A surface that mixes acidic, basic and aliphatic side chains poses a chemical problem: covering its nonpolar patches also strips water from the charges beside them. The hemerythrin-like protein PA1673 from Rhodospirillales presents such a site, mostly on helices, and the binder here is an antibody Fv. All structures and binding effects are computational estimates that await testing at the bench.

Target sequence: MTVIEWSNELKLGVPAMDAEHRHLLKLTNDFLTAARENAAFARLTLILGELIARTRIHFQAEETLLDRAGYPGLAGHRAEHGRLLVEAQRLYERFQTLDAAPEHDDLASRTLTLEAAKFLQRWLVDHILADDRPYRPYVSHLT

Starting Fv: VH: QVQLVQSGAEVKKPGASVKVSCKAFGYTFTWHFIHWVRQAPGQGLEWVGWIFPNLGEPNYAQKFQGRVTMTRDTSISTAYMELSRLRSDDTAVYYCAREEFFWDSLDIWGQGTMVTVSS VL: DIQMTQSPSSVSASVGDRVTIACRASESIRFFLNWYQQRPGKAPQLLIYAAYRLQSGVPSRFSGSGSGTDFTLTINSLQPEDFATYYCQQNTFYSSTFGGGTKLEIK

Co-folded model of the target and the binder:
């Protein structure tokens, strides 16, 4: 599992959003690093929960910014945020269920961790490149 | 040089098993999925499954569930695919391929292993 | 499983022609679509990943487009080495599916 490096390809040029995206990237990398180091499953569950909670807050702030800027694609952007959060929440609930089990299945835990690592590795980068870049013209002057 | 080198051609009778090897060179074997993809003569590509060598946990296409076993030996950077209860329609070239970790593409392919099943 | 429908199954074209090949997924795969080229008797080779990104060493006459369910591979100004079979692929943690292939033949 490889950490995700910040690059100019990921930069939107909107300082507040770029700062939030860097923070989400750091939390994602915290998960990937902990997974590679075979951290306790409870710790992985905690990091994933924090990432989802932070992402939800970020998406709400981003949607508020886009609404204020009059971004015509806002409805589609909200819908995509919703899909991403549903997928992440389903994954998190599987972590919570397995973490709460009185006897952890090590293979099941490690397999679910690999699934999550692959999901997270693509998730934020895909969103930034596919969903967020189109709004740059509407917000680039609002620093 | 990054490459995958597969074992040689096999001729088998119906009902037998075959085990194909795929040795990796030039990269960290344990950190990349290895996929198995087959191609019957004159036909398209068919995904058989993957293994993640770090965990040794495989995932199989539904069609092959119960007949395929994917394993690896990390000490020699080698993945294996075993297909049991062979039938004539299992005659195909079997490829291993490395998944590029970040983009989920199959960026390095083995040369293929011809498996012929005939009575 | 996600079904990948590729069309046409074959196409005849001449050197210098422009060719398009279509691939459709049974459900959204966003932009996670790969294209492979397979020359006769050879292993497949990665051509395009993430719907539009050219693999290193792939000539710029190849391009990919699309997202969601509908994708296109375009070859501008065909060369003799481009006569091959082309496959699209979706690949997730859960499964991988190839299209049926498009054989590009010399007219």
């Amino acid at each position: 599992m490889t950490v995700i490096e910040w690059s100019n390809e990921l930069k939107l040029g909107v300082p507040a959003m770029d700062a939030e995206h860097r923070h989400l990237l750091k939390l994602t990398n915290d998960f990937l690093t902990a997974a590679r180091e075979n951290a306790a499953f409870a710790r992985l569950t905690l990091i994933l929960g924090e990432l989802i909670a932070r992402t939800r807050i970020h998406f709400q702030a981003e949607e508020t910014l886009l609404d204020r800027a009059g971004y015509p694609g806002l409805a589609g952007h909200r819908a995509e945020h919703g899909r991403l959060l549903v997928e992440a929440q389903r994954l998190y609930e599987r972590f919570q269920t397995l973490d709460a089990a009185p006897e952890h299945d090590d293979l099941a835990s490690r397999t679910l961790t690999l699934e999550a690592a692959k999901f997270l590795q693509r998730w934020l980068v895909d969103h930034i490149l596919a969903d967020d870049r189109p709004y740059r013209p509407y917000v680039s002057h609002l620093t | 040089q990054v490459q995958l080198v597969q074992s040689g051609a096999e001729v088998k009778k119906p009902g037998a098993s075959v085990k194909v090897s795929c040795k990796a060179f030039g990269y960290t074997f344990t950190w990349h999925f290895i996929h198995w993809v087959r191609q019957a003569p004159g036909q398209g590509l068919e995904w058989v499954g993957w293994i993640f060598p770090n965990l040794g946990e495989p995932n199989y296409a539904q069609k092959f569930q119960g007949r395929v076993t994917m394993t690896r030996d990390t000490s020699i950077s080698t993945a294996y695919m075993e297909l049991s209860r062979l039938r004539s329609d299992d005659t195909a070239v079997y490829y291993c391929a490395r998944e590029e970790f970040f983009w989920d593409s199959l960026d390095i392919w083995g040369q293929g292993t011809m498996v012929t099943v005939s009575s | 499983d996600i079904q990948m429908t590729q069309s046409p199954s074959s196409v005849s074209a001449s050197v210098g022609d422009r060719v398009t090949i279509a691939c459709r997924a049974s459900e959204s795969i966003r932009f996670f679509l790969n294209w492979y080229q397979q020359r006769p008797g050879k292993a497949p080779q990665l051509l395009i990943y993430a719907a539009y990104r050219l693999q290193s060493g792939v000539p710029s006459r190849f391009s990919g487009s699309g997202s969601g369910t509908d994708f296109t591979l375009t070859i501008n100004s065909l060369q003799p080495e481009d006569f091959a079979t082309y496959y699209c692929q979706q690949n997730t943690f859960y499964s991988s599916t190839f299209g049926g292939g498009t054989k590009l033949e010399i007219k």

Binder residues are labelled HC (heavy chain) or LC (light chain), and unlabelled residues belong to the target. Numbering is sequential along each chain and follows no antibody scheme. Each swap is made in the working design, the best one so far.

The first design carries HC Asp104Tyr in CDR-H3, where the aspartate forms salt bridges with Lys118 and Arg122. The variant is likely to bind far less avidly than the starting Fv. No reliable bound structure emerges, plausibly because a bulky, neutral ring cannot pair with the two basic side chains.

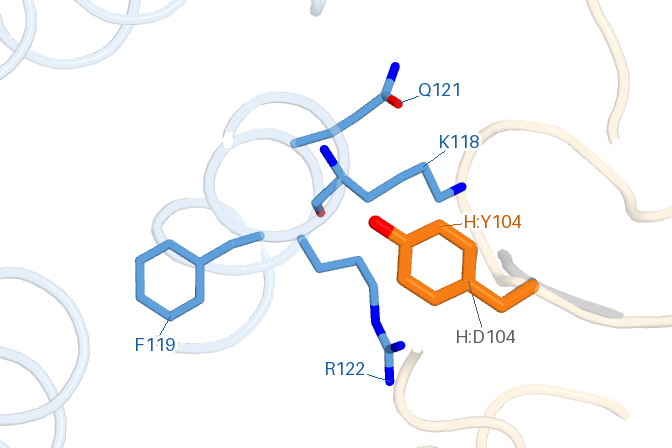
HC Asp104Tyr is overlaid on the earlier pose, with the old side chain in gray, the new one in orange, and target residues, including Lys118 and Arg122, in blue. Here and below, any dashes link polar atoms that lie close in one sampled model; the description keeps to bonds found in a majority of the models.

HC Trp31Asp replaces a CDR-H1 indole that rests against Arg36. Incorporating it is predicted to boost affinity, and this becomes the working design. The aspartate forms a salt bridge with Arg36, hydrogen bonds to the Met1 backbone and touches Thr2, while HC Phe52 gains contact with Met1. Charge pairing and a hold on the target's N-terminus probably account for the gain.

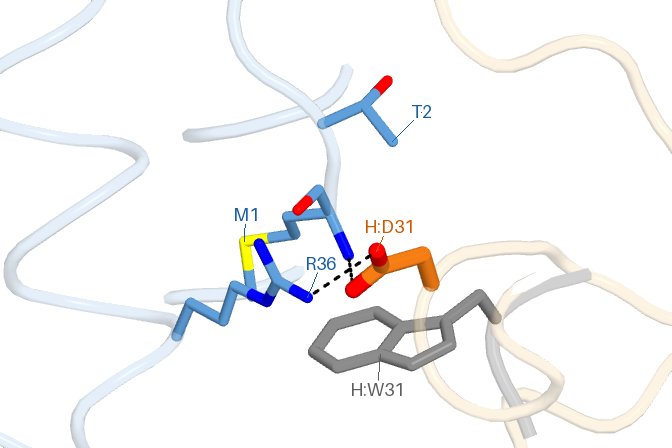
HC Trp31Asp is shown with Met1, Thr2 and Arg36.

In CDR-H2, HC Phe52Val shrinks a side chain that touches Met1 and Leu114. Given this swap, the variant is expected to fall far short of the working design in binding. Its placement on the target is uncertain, but valine may be too short to span those two residues.

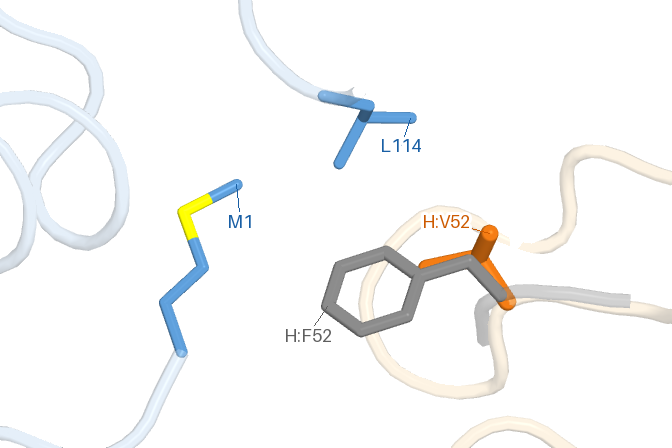
HC Phe52Val is shown with Met1 and Leu114.

LC Phe93Arg alters CDR-L3, where the phenyl ring lies against Leu114, Glu115 and Lys118. With the working design as the baseline, the swap sharply lowers predicted affinity. No dependable complex is obtained. Arginine could in principle pair with Glu115, but losing the ring and placing a cation near Lys118 probably cost more.

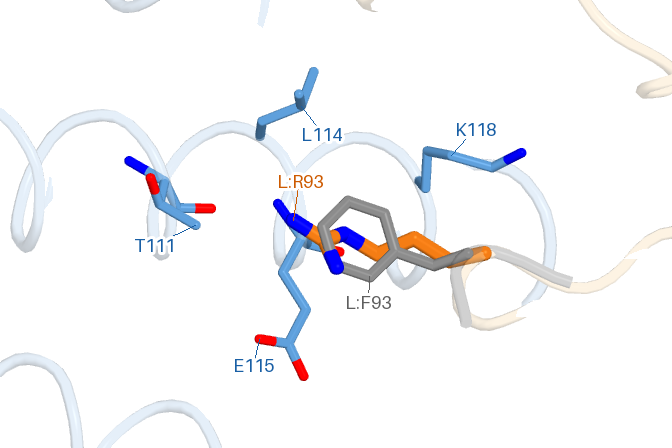
LC Phe93Arg is overlaid on the earlier pose beside Leu114, Glu115 and Lys118.

HC Asp104Tyr recurs, now alongside HC Asp31. In this background HC Asp104 bridges Lys118 and Arg122 and also hydrogen bonds to Gln121. The variant is likely to bind much less avidly than the working design. The binding mode is again unresolved, suggesting that the added N-terminal contacts cannot offset this swap.

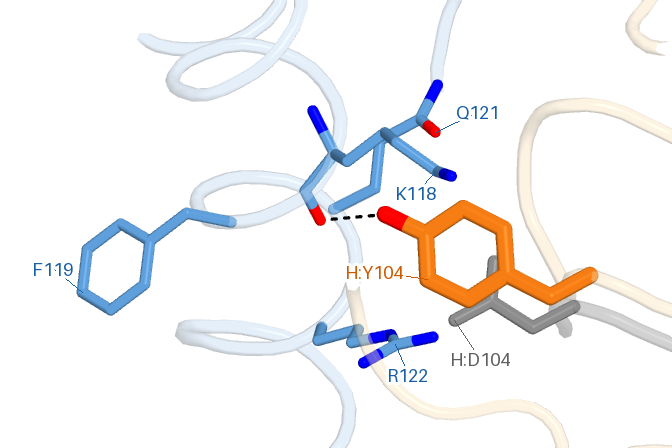
HC Asp104Tyr is shown with Lys118, Phe119, Gln121 and Arg122.

HC Phe101Leu changes a CDR-H3 residue that contacts Met1, Ala117 and Gln121 and makes a backbone hydrogen bond to Gln121. Incorporating it is predicted to reduce affinity. Leucine touches only Thr2, and other losses include the salt bridge from HC Asp104 to Lys118. The larger ring may help seat the whole loop.

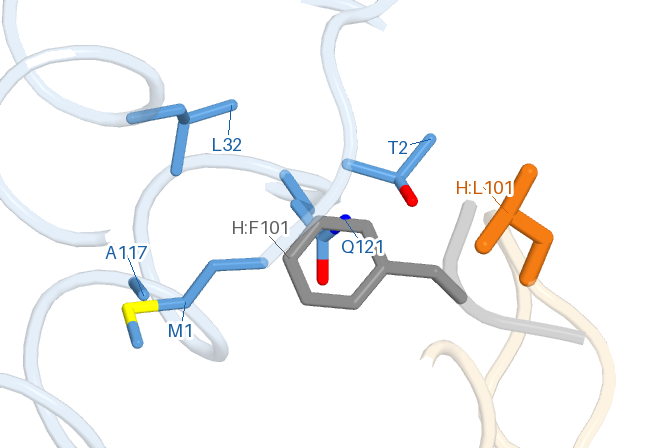
HC Phe101Leu is shown with Met1, Thr2, Ala117 and Gln121.

HC Asp31Arg reverses the charge that engages Met1, Thr2 and Arg36. The variant is expected to fall well short of the working design in binding. It cannot be placed with confidence, and repulsion from Arg36 is a reasonable inference, consistent with aspartate outperforming tryptophan here.

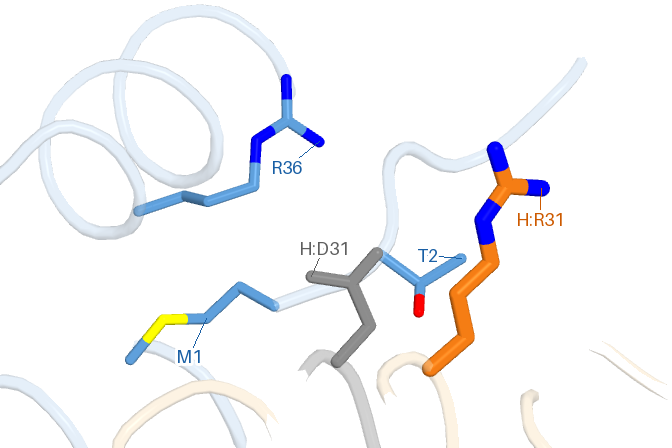
HC Asp31Arg is shown with Met1, Thr2 and Arg36.

HC Phe33Asp puts a carboxylate in CDR-H1, where the ring leans on Leu114 and Lys118. Relative to the working design, the swap greatly lowers computed affinity. No credible bound arrangement results. Despite the nearby lysine, this position apparently serves to cover the leucine and the lysine's hydrocarbon stem.

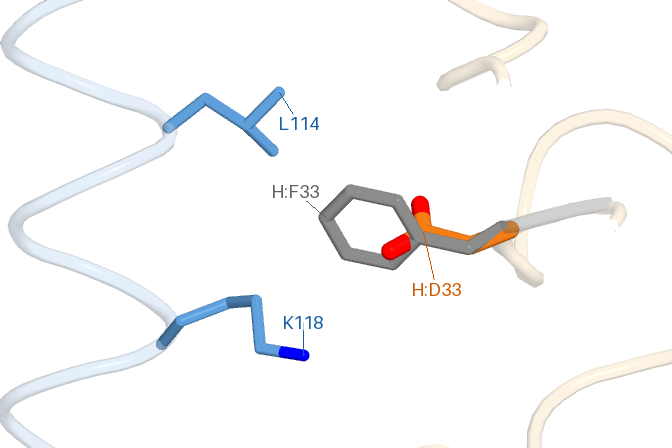
HC Phe33Asp is overlaid on the earlier pose beside Leu114 and Lys118.

LC Phe32Trp enlarges a CDR-L1 ring that sits against Arg122 and Asp126. The variant is likely to bind far more avidly than the working design, and it takes over that role. Tryptophan keeps both contacts, reaches Val125 and hydrogen bonds to Asp126. Its broader face and NH donor seem to outweigh the contacts that HC Trp103 loses with Val125 and LC Phe31 with Asp126.

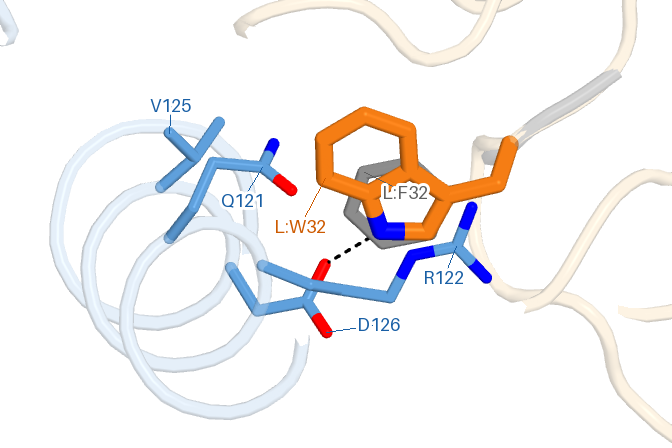
LC Phe32Trp is shown with Arg122, Val125 and Asp126.

HC Leu55Gln introduces an amide at a CDR-H2 position touching Arg110. Incorporating it is not expected to alter affinity appreciably, so leucine stays. Glutamine contacts both Arg110 and Leu114, which suggests that the position tolerates some polarity without profiting from it.

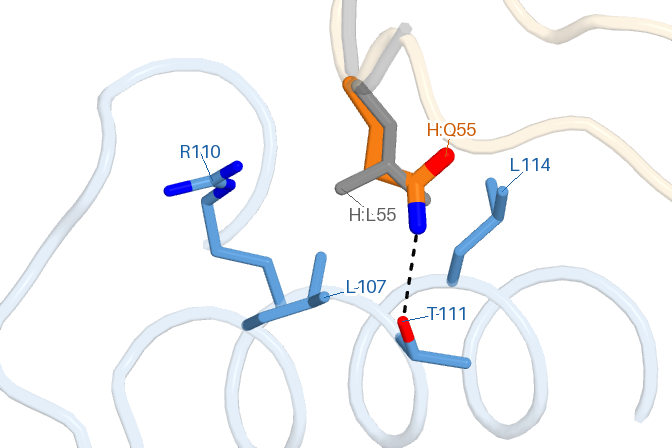
HC Leu55Gln is shown with Leu107, Arg110, Thr111 and Leu114.

In the same loop, HC Glu57Val replaces an acid that lies against Leu107. Given this swap, the variant is expected to surpass the working design in binding, and it is carried forward. Valine settles against Arg110, Thr111 and Leu114, while HC Leu55 gains a backbone hydrogen bond to Arg110 and contact with Leu114. The glutamate has no salt bridge to give up, and a compact nonpolar group probably fits the helix more closely.

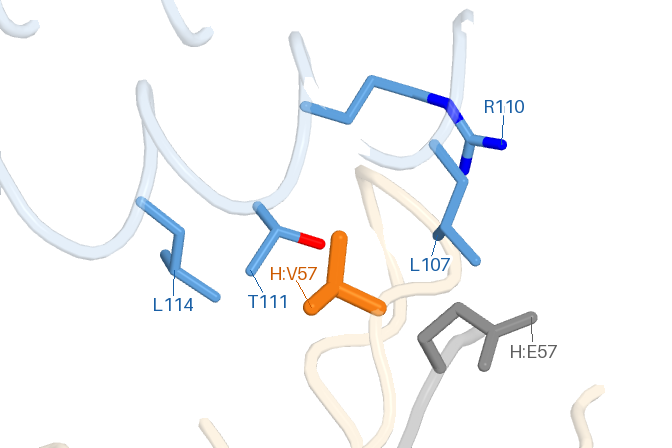
HC Glu57Val is shown with Leu107, Arg110, Thr111 and Leu114.

HC Phe52Ile exchanges the ring that touches Met1 and Leu114 for a branched aliphatic chain. With the working design as the baseline, predicted affinity drops steeply. Isoleucine keeps Leu114 but loses Met1, and HC Asp31 also loses its hydrogen bonds and packing with Met1. Taken with the valine result, this suggests that the ring helps hold the target's N-terminus in place.

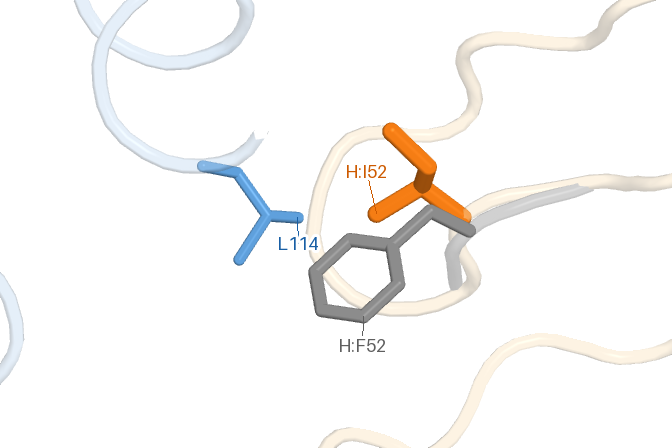
HC Phe52Ile is shown beside Leu114, with the earlier binder overlaid on the new pose.

HC Glu99Ile removes a CDR-H3 carboxylate that pairs with Lys118. The variant is likely to bind about as well as the working design, which is retained. Isoleucine makes no persistent target contact. The salt bridge appears dispensable, perhaps because HC Asp104 also pairs with that lysine.

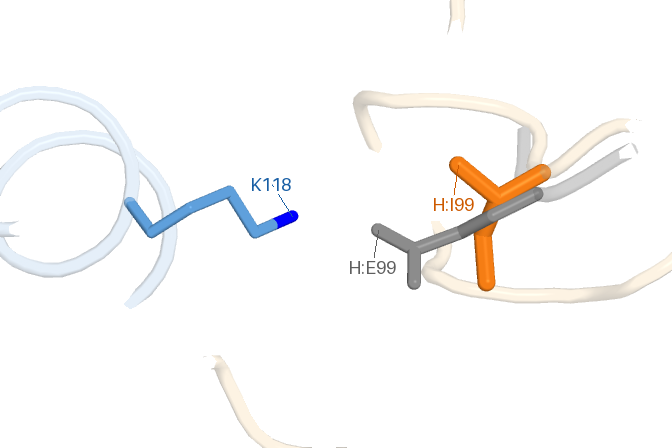
HC Glu99Ile is shown with Lys118.

HC Phe101Trp enlarges a residue that now touches Met1, Leu32, Lys118 and Gln121, with a backbone hydrogen bond to Lys118. Incorporating it is predicted to leave affinity essentially unchanged, and phenylalanine stays. Tryptophan preserves that bond and contacts Met1, Ala117 and Lys118, while HC Asp31 loses part of its hold on Met1. Either aromatic ring seems to fill this space better than leucine.

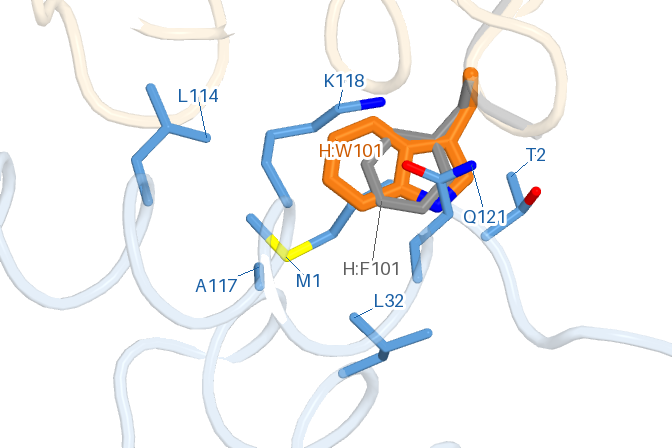
HC Phe101Trp is shown with Met1, Leu32, Ala117, Lys118 and Gln121.

The best design overall combines HC Trp31Asp, HC Glu57Val and LC Phe32Trp. Its interface is confidently modelled, and it is predicted to bind far better than the starting Fv.

Final Fv: VH: QVQLVQSGAEVKKPGASVKVSCKAFGYTFTDHFIHWVRQAPGQGLEWVGWIFPNLGVPNYAQKFQGRVTMTRDTSISTAYMELSRLRSDDTAVYYCAREEFFWDSLDIWGQGTMVTVSS VL: DIQMTQSPSSVSASVGDRVTIACRASESIRFWLNWYQQRPGKAPQLLIYAAYRLQSGVPSRFSGSGSGTDFTLTINSLQPEDFATYYCQQNTFYSSTFGGGTKLEIK

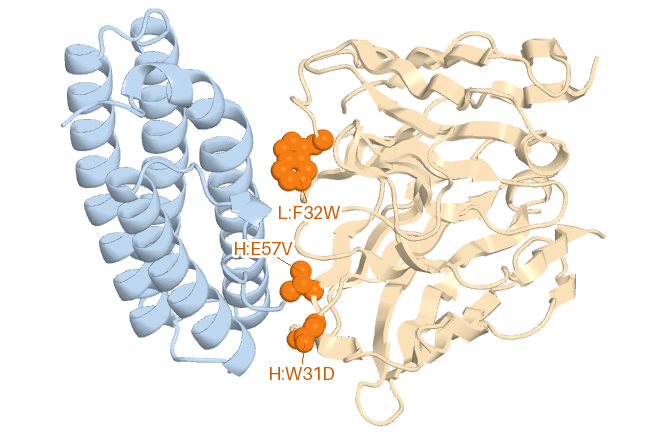
The final complex is shown with the target in pale blue, the binder in pale orange, and the side chains that differ from the start as orange spheres.

The predictions favor a binder that meets this target's basic residues with well-placed acids: HC Asp104 at Lys118 and Arg122, and HC Asp31 at Arg36 and the N-terminus. They also favor aromatic rings at HC 33, HC 52 and LC 93 around Leu114, phenylalanine or tryptophan at HC 101, tryptophan at LC 32 to reach Val125 and bond to Asp126, and a compact nonpolar residue such as valine at HC 57. There is some latitude at HC 55, which accepts glutamine, and at HC 99, which accepts isoleucine. The changes they disfavor are arginine at HC 31, tyrosine at HC 104, charges in place of the rings at HC 33 and LC 93, and smaller aliphatic side chains at HC 52 and HC 101.